# Mutating a minibinder against a DUF943 family protein

The binder covered a lysine-rich surface on a DUF943 family protein from Enterobacterales, made up of a helical stretch, the proline-bearing loop after it and several nearby strands. All structures and binding outcomes here were predictions, with no measured affinities behind them.

Target sequence: MKIIAVYSDGSYADVLVKNFPLTDNSKIKWWQKNIPMMKKRFNVPEPSENGVFHVSFWNFDDGYKPAGKEDLLCFNQMKSEVRCVEKKKLMEVKKNKNGEVSILTDDAYVLSKKSTFIKRE

Starting binder, a 72-residue helical miniprotein: MEEMYEEIKWYLGLMGLDKELQREILAYFRRNPRLGERFYQAFENMEGEELLEIRSRTIEAVEAERQARRRR

The predicted pose of the binder on its target:
């Protein structure tokens, strides 16, 4: 697993990764173990005044592509016209204004009172 | 030393725990300063497994204290 780049804009961050963990359990464990590293190296998450944040993890499978015709995720922070990736989201970690922390993969997980992520049905 | 507890408080806020549990965990670290220091050092040194271990242990201890109070 390798972090290619981190693009943040206030309380929203996009993290480009290669070889991200495959199972939901391993994805959730990766986030929990790596919160200190993400904070110290990238200042992510950076909660808003209301405590809200979003951190999205995207598969950097095929590298950067030019902006244009397709529905791509593009990063205006780059100087190049080759500044977009396919919208292959692997995981999103968010905290809402009520303080609820959740992780979205193909399934949704909510952080319980005992600090474990439980699948929302 | 106040800086240490402010960073711990920030991290606990990411956990989505109810605010009373967060306050009790902080109070537990103040009563058990060696454990609180271990937690802070784990965060500072990016030792994610140690951080999670101490968090889980502390939550269990706080929940046990809550139950003991309810059974009186």
């Amino acid at each position: 697993m390798k972090i290619i780049a981190v693009y943040s804009d206030g309380s929203y961050a996009d993290v480009l990764v290669k070889n991200f963990p495959l199972t939901d359990n391993s994805k959730i464990k990766w986030w929990q173990k790596n919160i200190p590293m993400m904070k110290k190296r990238f200042n992510v998450p950076e909660p808003s005044e209301n405590g809200v944040f979003h951190v999205s993890f995207w598969n950097f499978d095929d590298g950067y592509k030019p902006a244009g015709k397709e529905d791509l995720l593009c990063f205006n922070q780059m100087k190049s016209e080759v500044r977009c990736v396919e919208k292959k989201k692997l995981m999103e970690v968010k905290k809402n204004k009520n303080g609820e922390v959740s992780i979205l993969t193909d399934d949704a997980y909510v952080l319980s009172k005992k600090s474990t992520f439980i699948k929302r049905e | 030393m106040e800086e240490m507890y402010e960073e711990i408080k920030w991290y606990l806020g990411l956990m989505g725990l109810d605010k009373e549990l967060q306050r009790e965990i902080l109070a537990y670290f103040r009563r058990n300063p060696r454990l609180g220091e271990r937690f802070y050092q784990a965060f500072e040194n990016m030792e994610g497994e140690e951080l999670l271990e101490i968090r889980s242990r502390t939550i269990e201890a706080v929940e046990a204290e809550r139950q003991a109070r309810r059974r009186r």

Each mutant was built on and compared with the best design so far, called the reference.

## D18K, E49F and I59A

In the binder, Glu49 on helix 4 formed a salt bridge with target Lys33. Loop residue Asp18 only grazed target Lys113, as Ile59 did Lys114 and Ser115. The mutant's predicted grip on the target loosened. It could not be placed reliably and was dropped. Losing the salt bridge may have mattered, but the three mutations were not separated.

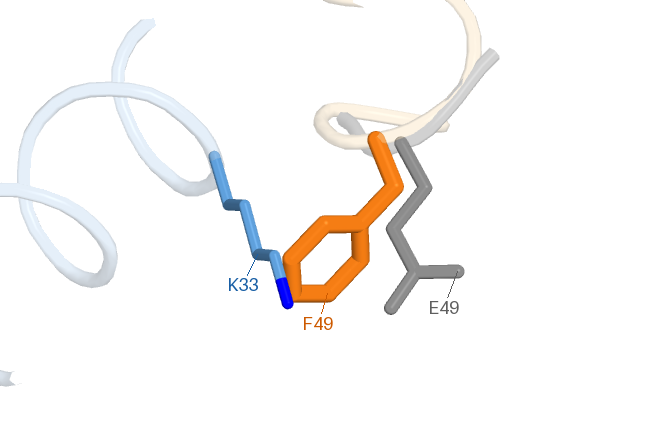
E49F near target Lys33, overlaid on the earlier pose, with the old side chain gray, the new one orange and target residues blue. These views use one predicted model apiece and draw its polar contacts as dashes; the description keeps to bonds found in a majority of the models.

## L51K

Binder Leu51, on helix 4, rested against target Pro36. L51K was a predicted loss for binding and was discarded. No dependable bound structure emerged; presumably a charged side chain suited neither the nonpolar proline ring nor the nearby lysines.

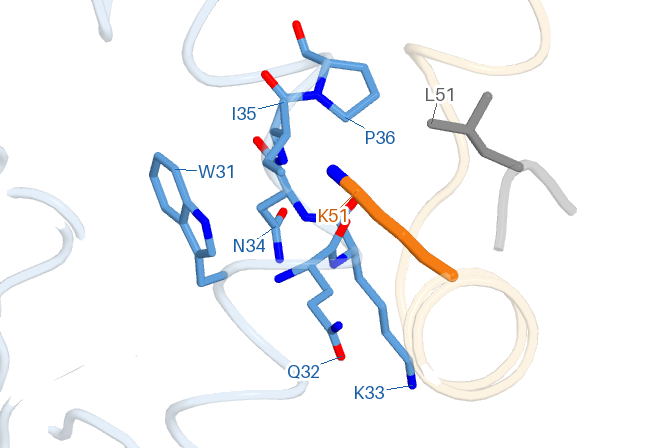
L51K overlaid on the earlier pose, beside target Trp31 through Pro36.

## L17F, D18N and M46R

All three sat in binder loops. Leu17 lay against target Lys113 and Ser115, Asp18 brushed Lys113, and Met46 covered Pro36, Met37 and Lys40. The computed verdict was a loss, and the reference stood. The binding mode became uncertain. Arginine near target Lys40 was a plausible culprit, though never tested alone.

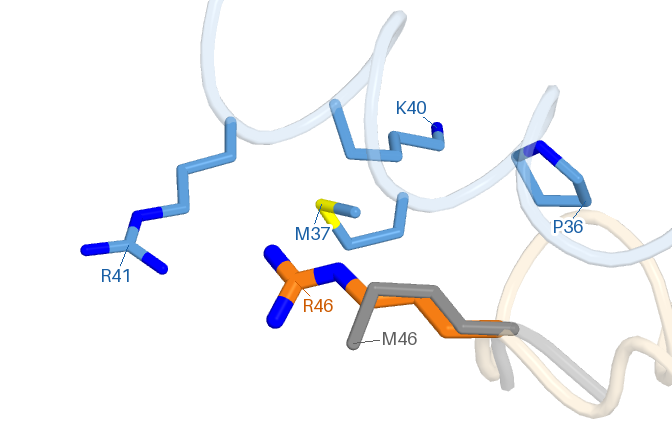
M46R with target Pro36, Met37, Lys40 and Arg41.

## E44R

Glu44, on binder helix 3, was salt-bridged to target Lys40. Compared with the reference, E44R produced looser predicted binding and was rejected. It had no convincing docked position, probably because an attraction to the lysine had become a repulsion.

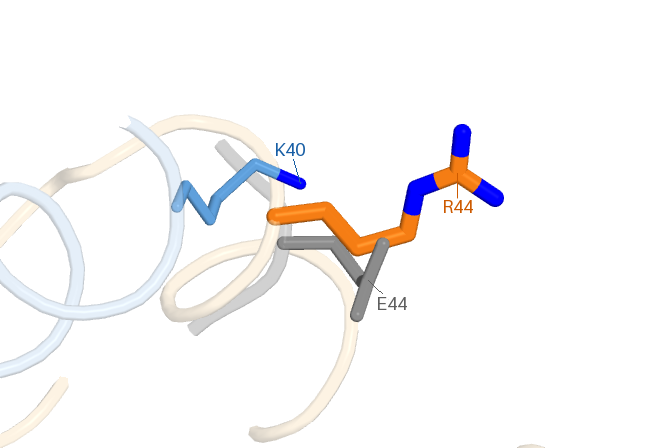
E44R beside target Lys40.

## Y11H, R55K and I59V

Binder Tyr11, on helix 1, leaned on target Ile35. On helix 4, Arg55 hydrogen-bonded to target Ser115, which Ile59 scarcely reached. The mutant roughly kept its predicted affinity and was not adopted. His11 had no stable partner, Lys55 bonded to the Ser115 backbone, and Val59 settled against that serine. Binder Leu14 also traded target Pro45 and Phe53 for Pro47, so gains and losses may have cancelled.

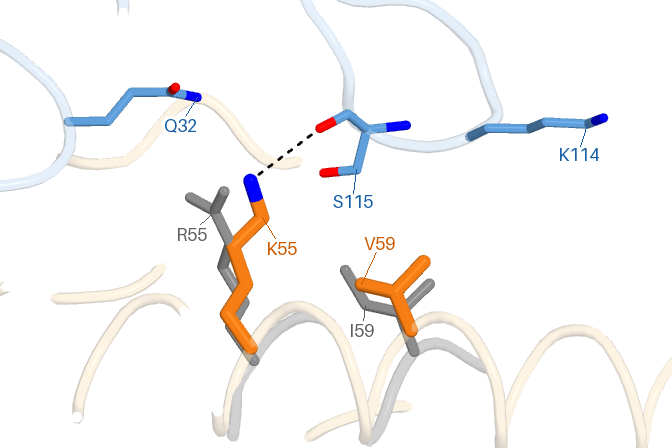
R55K and I59V with target Gln32, Lys114 and Ser115.

## L52G

Leu52, on binder helix 4, lay across target Gln32 and Lys33. The modelled grip of the L52G mutant weakened, and it was set aside. Its placement was unreliable. Glycine likely removed useful packing and may also have destabilized the helix.

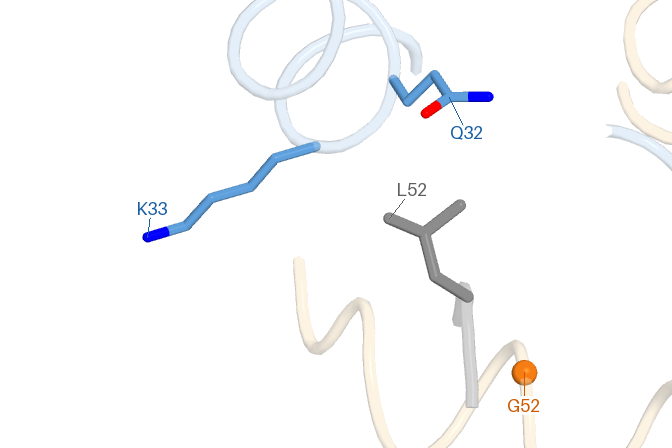
L52G with target Gln32 and Lys33.

## L14I

Leu14, on binder helix 1, contacted target Pro45 and Phe53. L14I was a large gain for predicted binding and became the reference. Isoleucine kept both partners and added target Ile35 and Pro47. The two side chains are isomers, so the benefit probably came from shape, with branching nearer the backbone fitting this hydrophobic patch better.

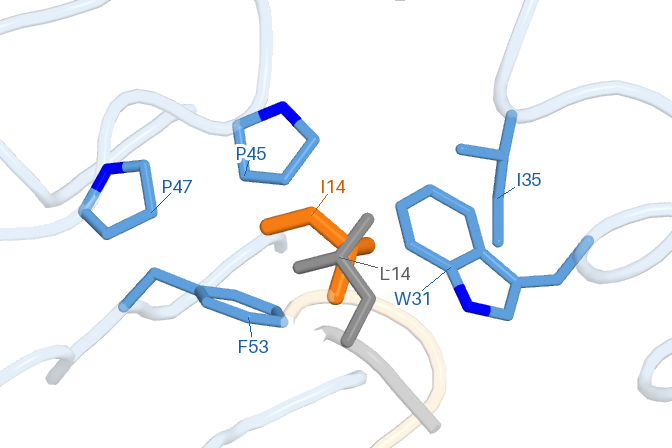
L14I among target Trp31, Ile35, Pro45, Pro47 and Phe53.

## I59Q

Binder Ile59, on helix 4, made only glancing contact with target Ser115. The computed verdict on I59Q was a gain, and it was carried forward. Glutamine hydrogen-bonded to target Ser115 and the Lys113 backbone, while binder Arg55 lost its bond to the Ser115 backbone. The amide apparently used polar groups that isoleucine could not engage.

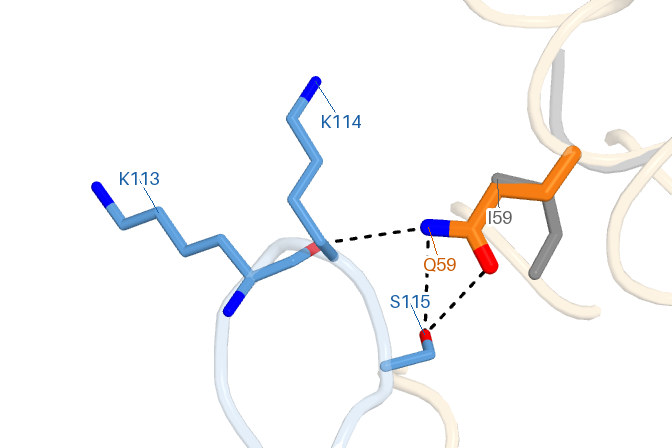
I59Q with target Lys113, Lys114 and Ser115.

## W10E

Trp10, on binder helix 1, spread over target Ile35, Lys39 and Pro45. Against the reference, W10E produced tighter predicted binding and was kept. Glu10 formed a salt bridge with Lys39, and neighbouring contacts shifted: binder Ile14 gained target Lys39 but lost Phe53, and binder Phe43 replaced Tyr11 on Ile35. Either the charge pair or relief from a bulky ring could have helped.

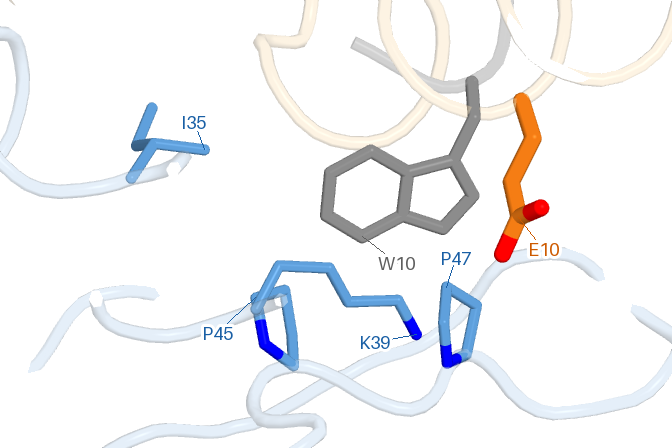
W10E with target Ile35, Lys39, Pro45 and Pro47.

## F43Y, L52I and Q67E

Phe43, on binder helix 3, touched target Ile35, Pro36, Lys39 and Lys40. On helix 4, Leu52 met target Gln32 and Lys33, while Gln67 had no lasting contact. The mutant gained predicted affinity, and all three mutations were retained. Tyr43 kept only Pro36 and Lys40, Ile52 held leucine's partners, and Glu67 stayed free.

Elsewhere, binder Glu7 formed a salt bridge with target Lys40, Tyr11 and Ile14 recovered target Ile35 and Phe53, and Asp18 left target Lys113. Helix 1 may have seated better, but no single mutation could be credited.

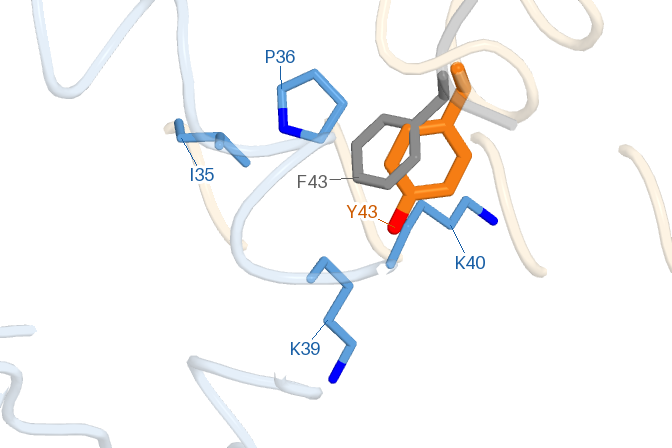
F43Y with target Ile35, Pro36, Lys39 and Lys40.

## E10S

Binder Glu10 paired with target Lys39. The predicted grip of the E10S mutant neither tightened nor loosened appreciably, and glutamate stayed. Ser10 made no persistent contact, and the bridge from binder Glu7 to target Lys40 also disappeared. This suggested that W10E had owed more to removing tryptophan than to adding a salt bridge.

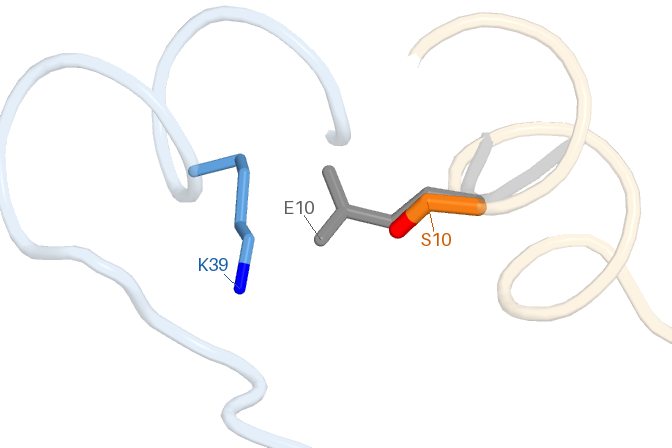
E10S beside target Lys39.

## E44M

Binder Glu44 still formed its ion pair with target Lys40. E44M was about neutral for predicted binding and was not taken up. Methionine hardly reached the lysine, so this bridge seemed dispensable, perhaps because exposed charges are already well satisfied by water.

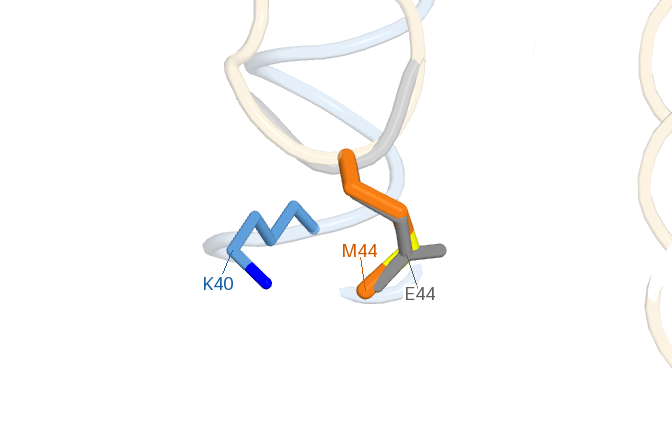
E44M beside target Lys40.

## L51I

Binder Leu51 still sat on target Pro36. The computed verdict on L51I was a loss, so leucine remained. Isoleucine also touched Pro36, and binder Tyr11 joined it there, so the contacts did not explain the result. Isoleucine's lower helix propensity was one possibility.

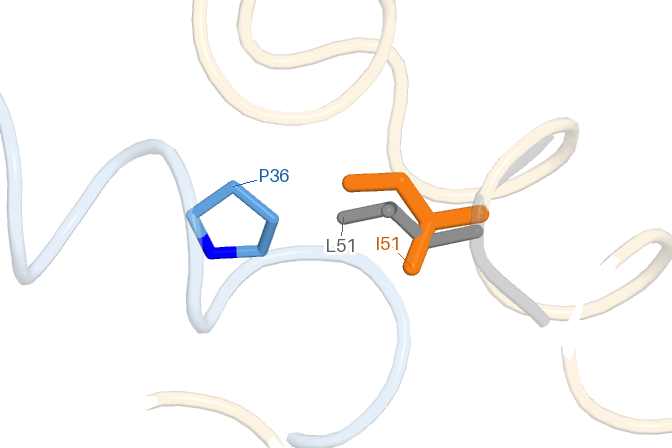
L51I against target Pro36.

## E10D, E49P and Q59Y

Binder Glu10 and Glu49 bridged to target Lys39 and Lys33 respectively, and Gln59 hydrogen-bonded to target Ser115. Relative to the reference, the mutations produced far looser predicted binding and were rejected. All three interactions vanished: Asp10 lacked a steady partner, Pro49 skimmed Lys33, and Tyr59 just reached target Lys114. Since position 10 had tolerated serine, the proline in helix 4 and the lost amide were likelier causes, though neither was isolated.

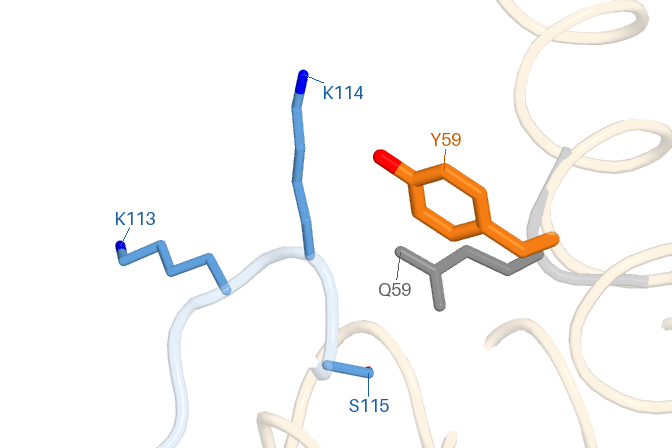
Q59Y with target Lys113, Lys114 and Ser115.

## E44D

This mutation shortened binder Glu44, the partner of target Lys40, by one methylene. The mutant essentially kept its predicted affinity, and the reference was unchanged. Aspartate preserved the salt bridge. With methionine also tolerated, the earlier arginine result, although from a different background, looked like a penalty for positive charge.

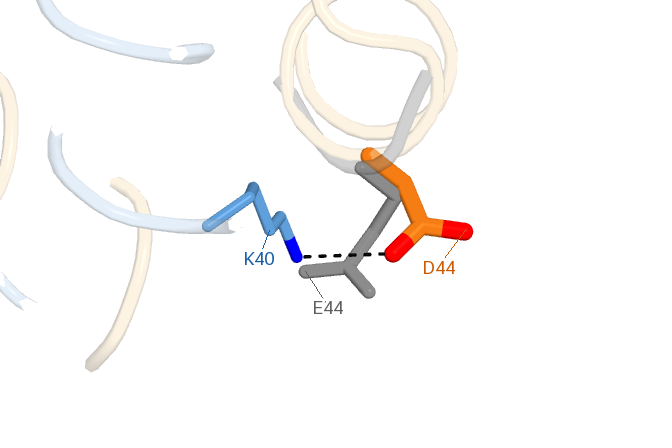
E44D beside target Lys40.

## I52W

Binder Ile52 rested on target Gln32 and Lys33. The modelled grip of the I52W mutant loosened sharply, and it was discarded. Tryptophan bonded to the Gln32 backbone and reached target Ile35, Leu111 and Ser115, but left Lys33. Despite some added contacts elsewhere, binder Glu7, Ile14 and Met46 lost target Lys40, Ile35 and Arg41 respectively. The large ring probably made room for itself at the expense of the overall fit.

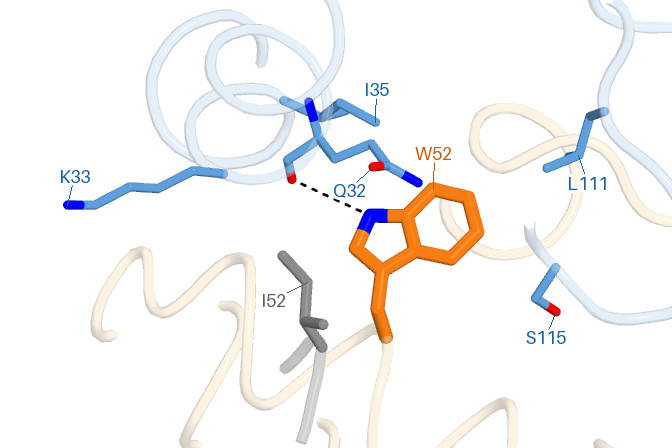
I52W among target Gln32, Lys33, Ile35, Leu111 and Ser115.

## G16K

Gly16, in the loop after binder helix 1, lightly touched target Gly99, Val101 and Leu111. G16K was a large loss for predicted binding and was not kept. No trustworthy complex resulted. There may have been no space for a long side chain, or the loop may have needed backbone angles that favor glycine.

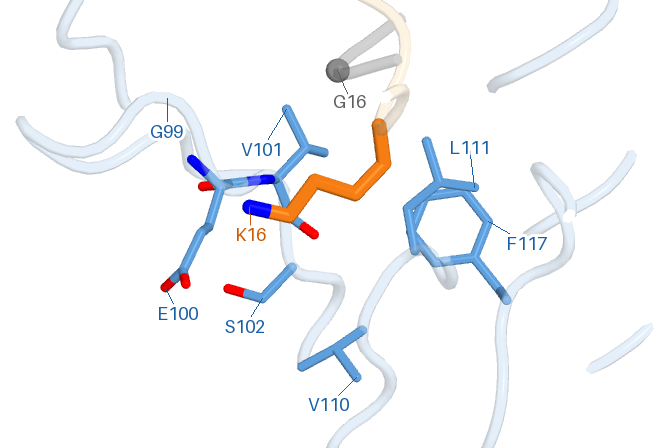
G16K overlaid on the earlier pose, with target Gly99, Val101, Leu111 and their neighbours.

## The final design and the target's preferences

The best design carried W10E, L14I, F43Y, L52I, I59Q and Q67E. It was predicted to bind far better than the start, with a confidently modelled interface.

Final sequence: MEEMYEEIKEYLGIMGLDKELQREILAYFRRNPRLGERFYQAYENMEGEELIEIRSRTQEAVEAEREARRRR

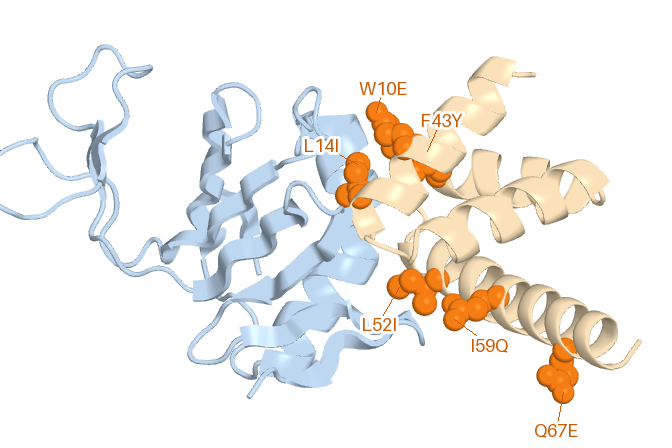
The final complex, with the target pale blue, the binder pale orange and side chains that differ from the start as orange spheres.

The predictions favored closely fitting nonpolar side chains at the centre of the interface. The clearest case was binder Ile14, against target Ile35, Pro45 and Phe53. Position 51 preferred leucine on target Pro36, and position 52 suited a medium aliphatic residue on target Gln32 and Lys33. Binder Tyr11, Tyr43 and Met46 completed the packing, although their separate contributions were unresolved. At position 59, glutamine hydrogen-bonding to target Ser115 was favored over isoleucine.

Glutamates at binder positions 7, 10, 44 and 49 faced target lysines, but the salt bridges at 7, 10 and 44 could be lost at little predicted cost. The things to avoid, by these predictions, were positive charge at 44, lysine or isoleucine at 51, tryptophan at 10 or 52, glycine at 52, and lysine in place of Gly16.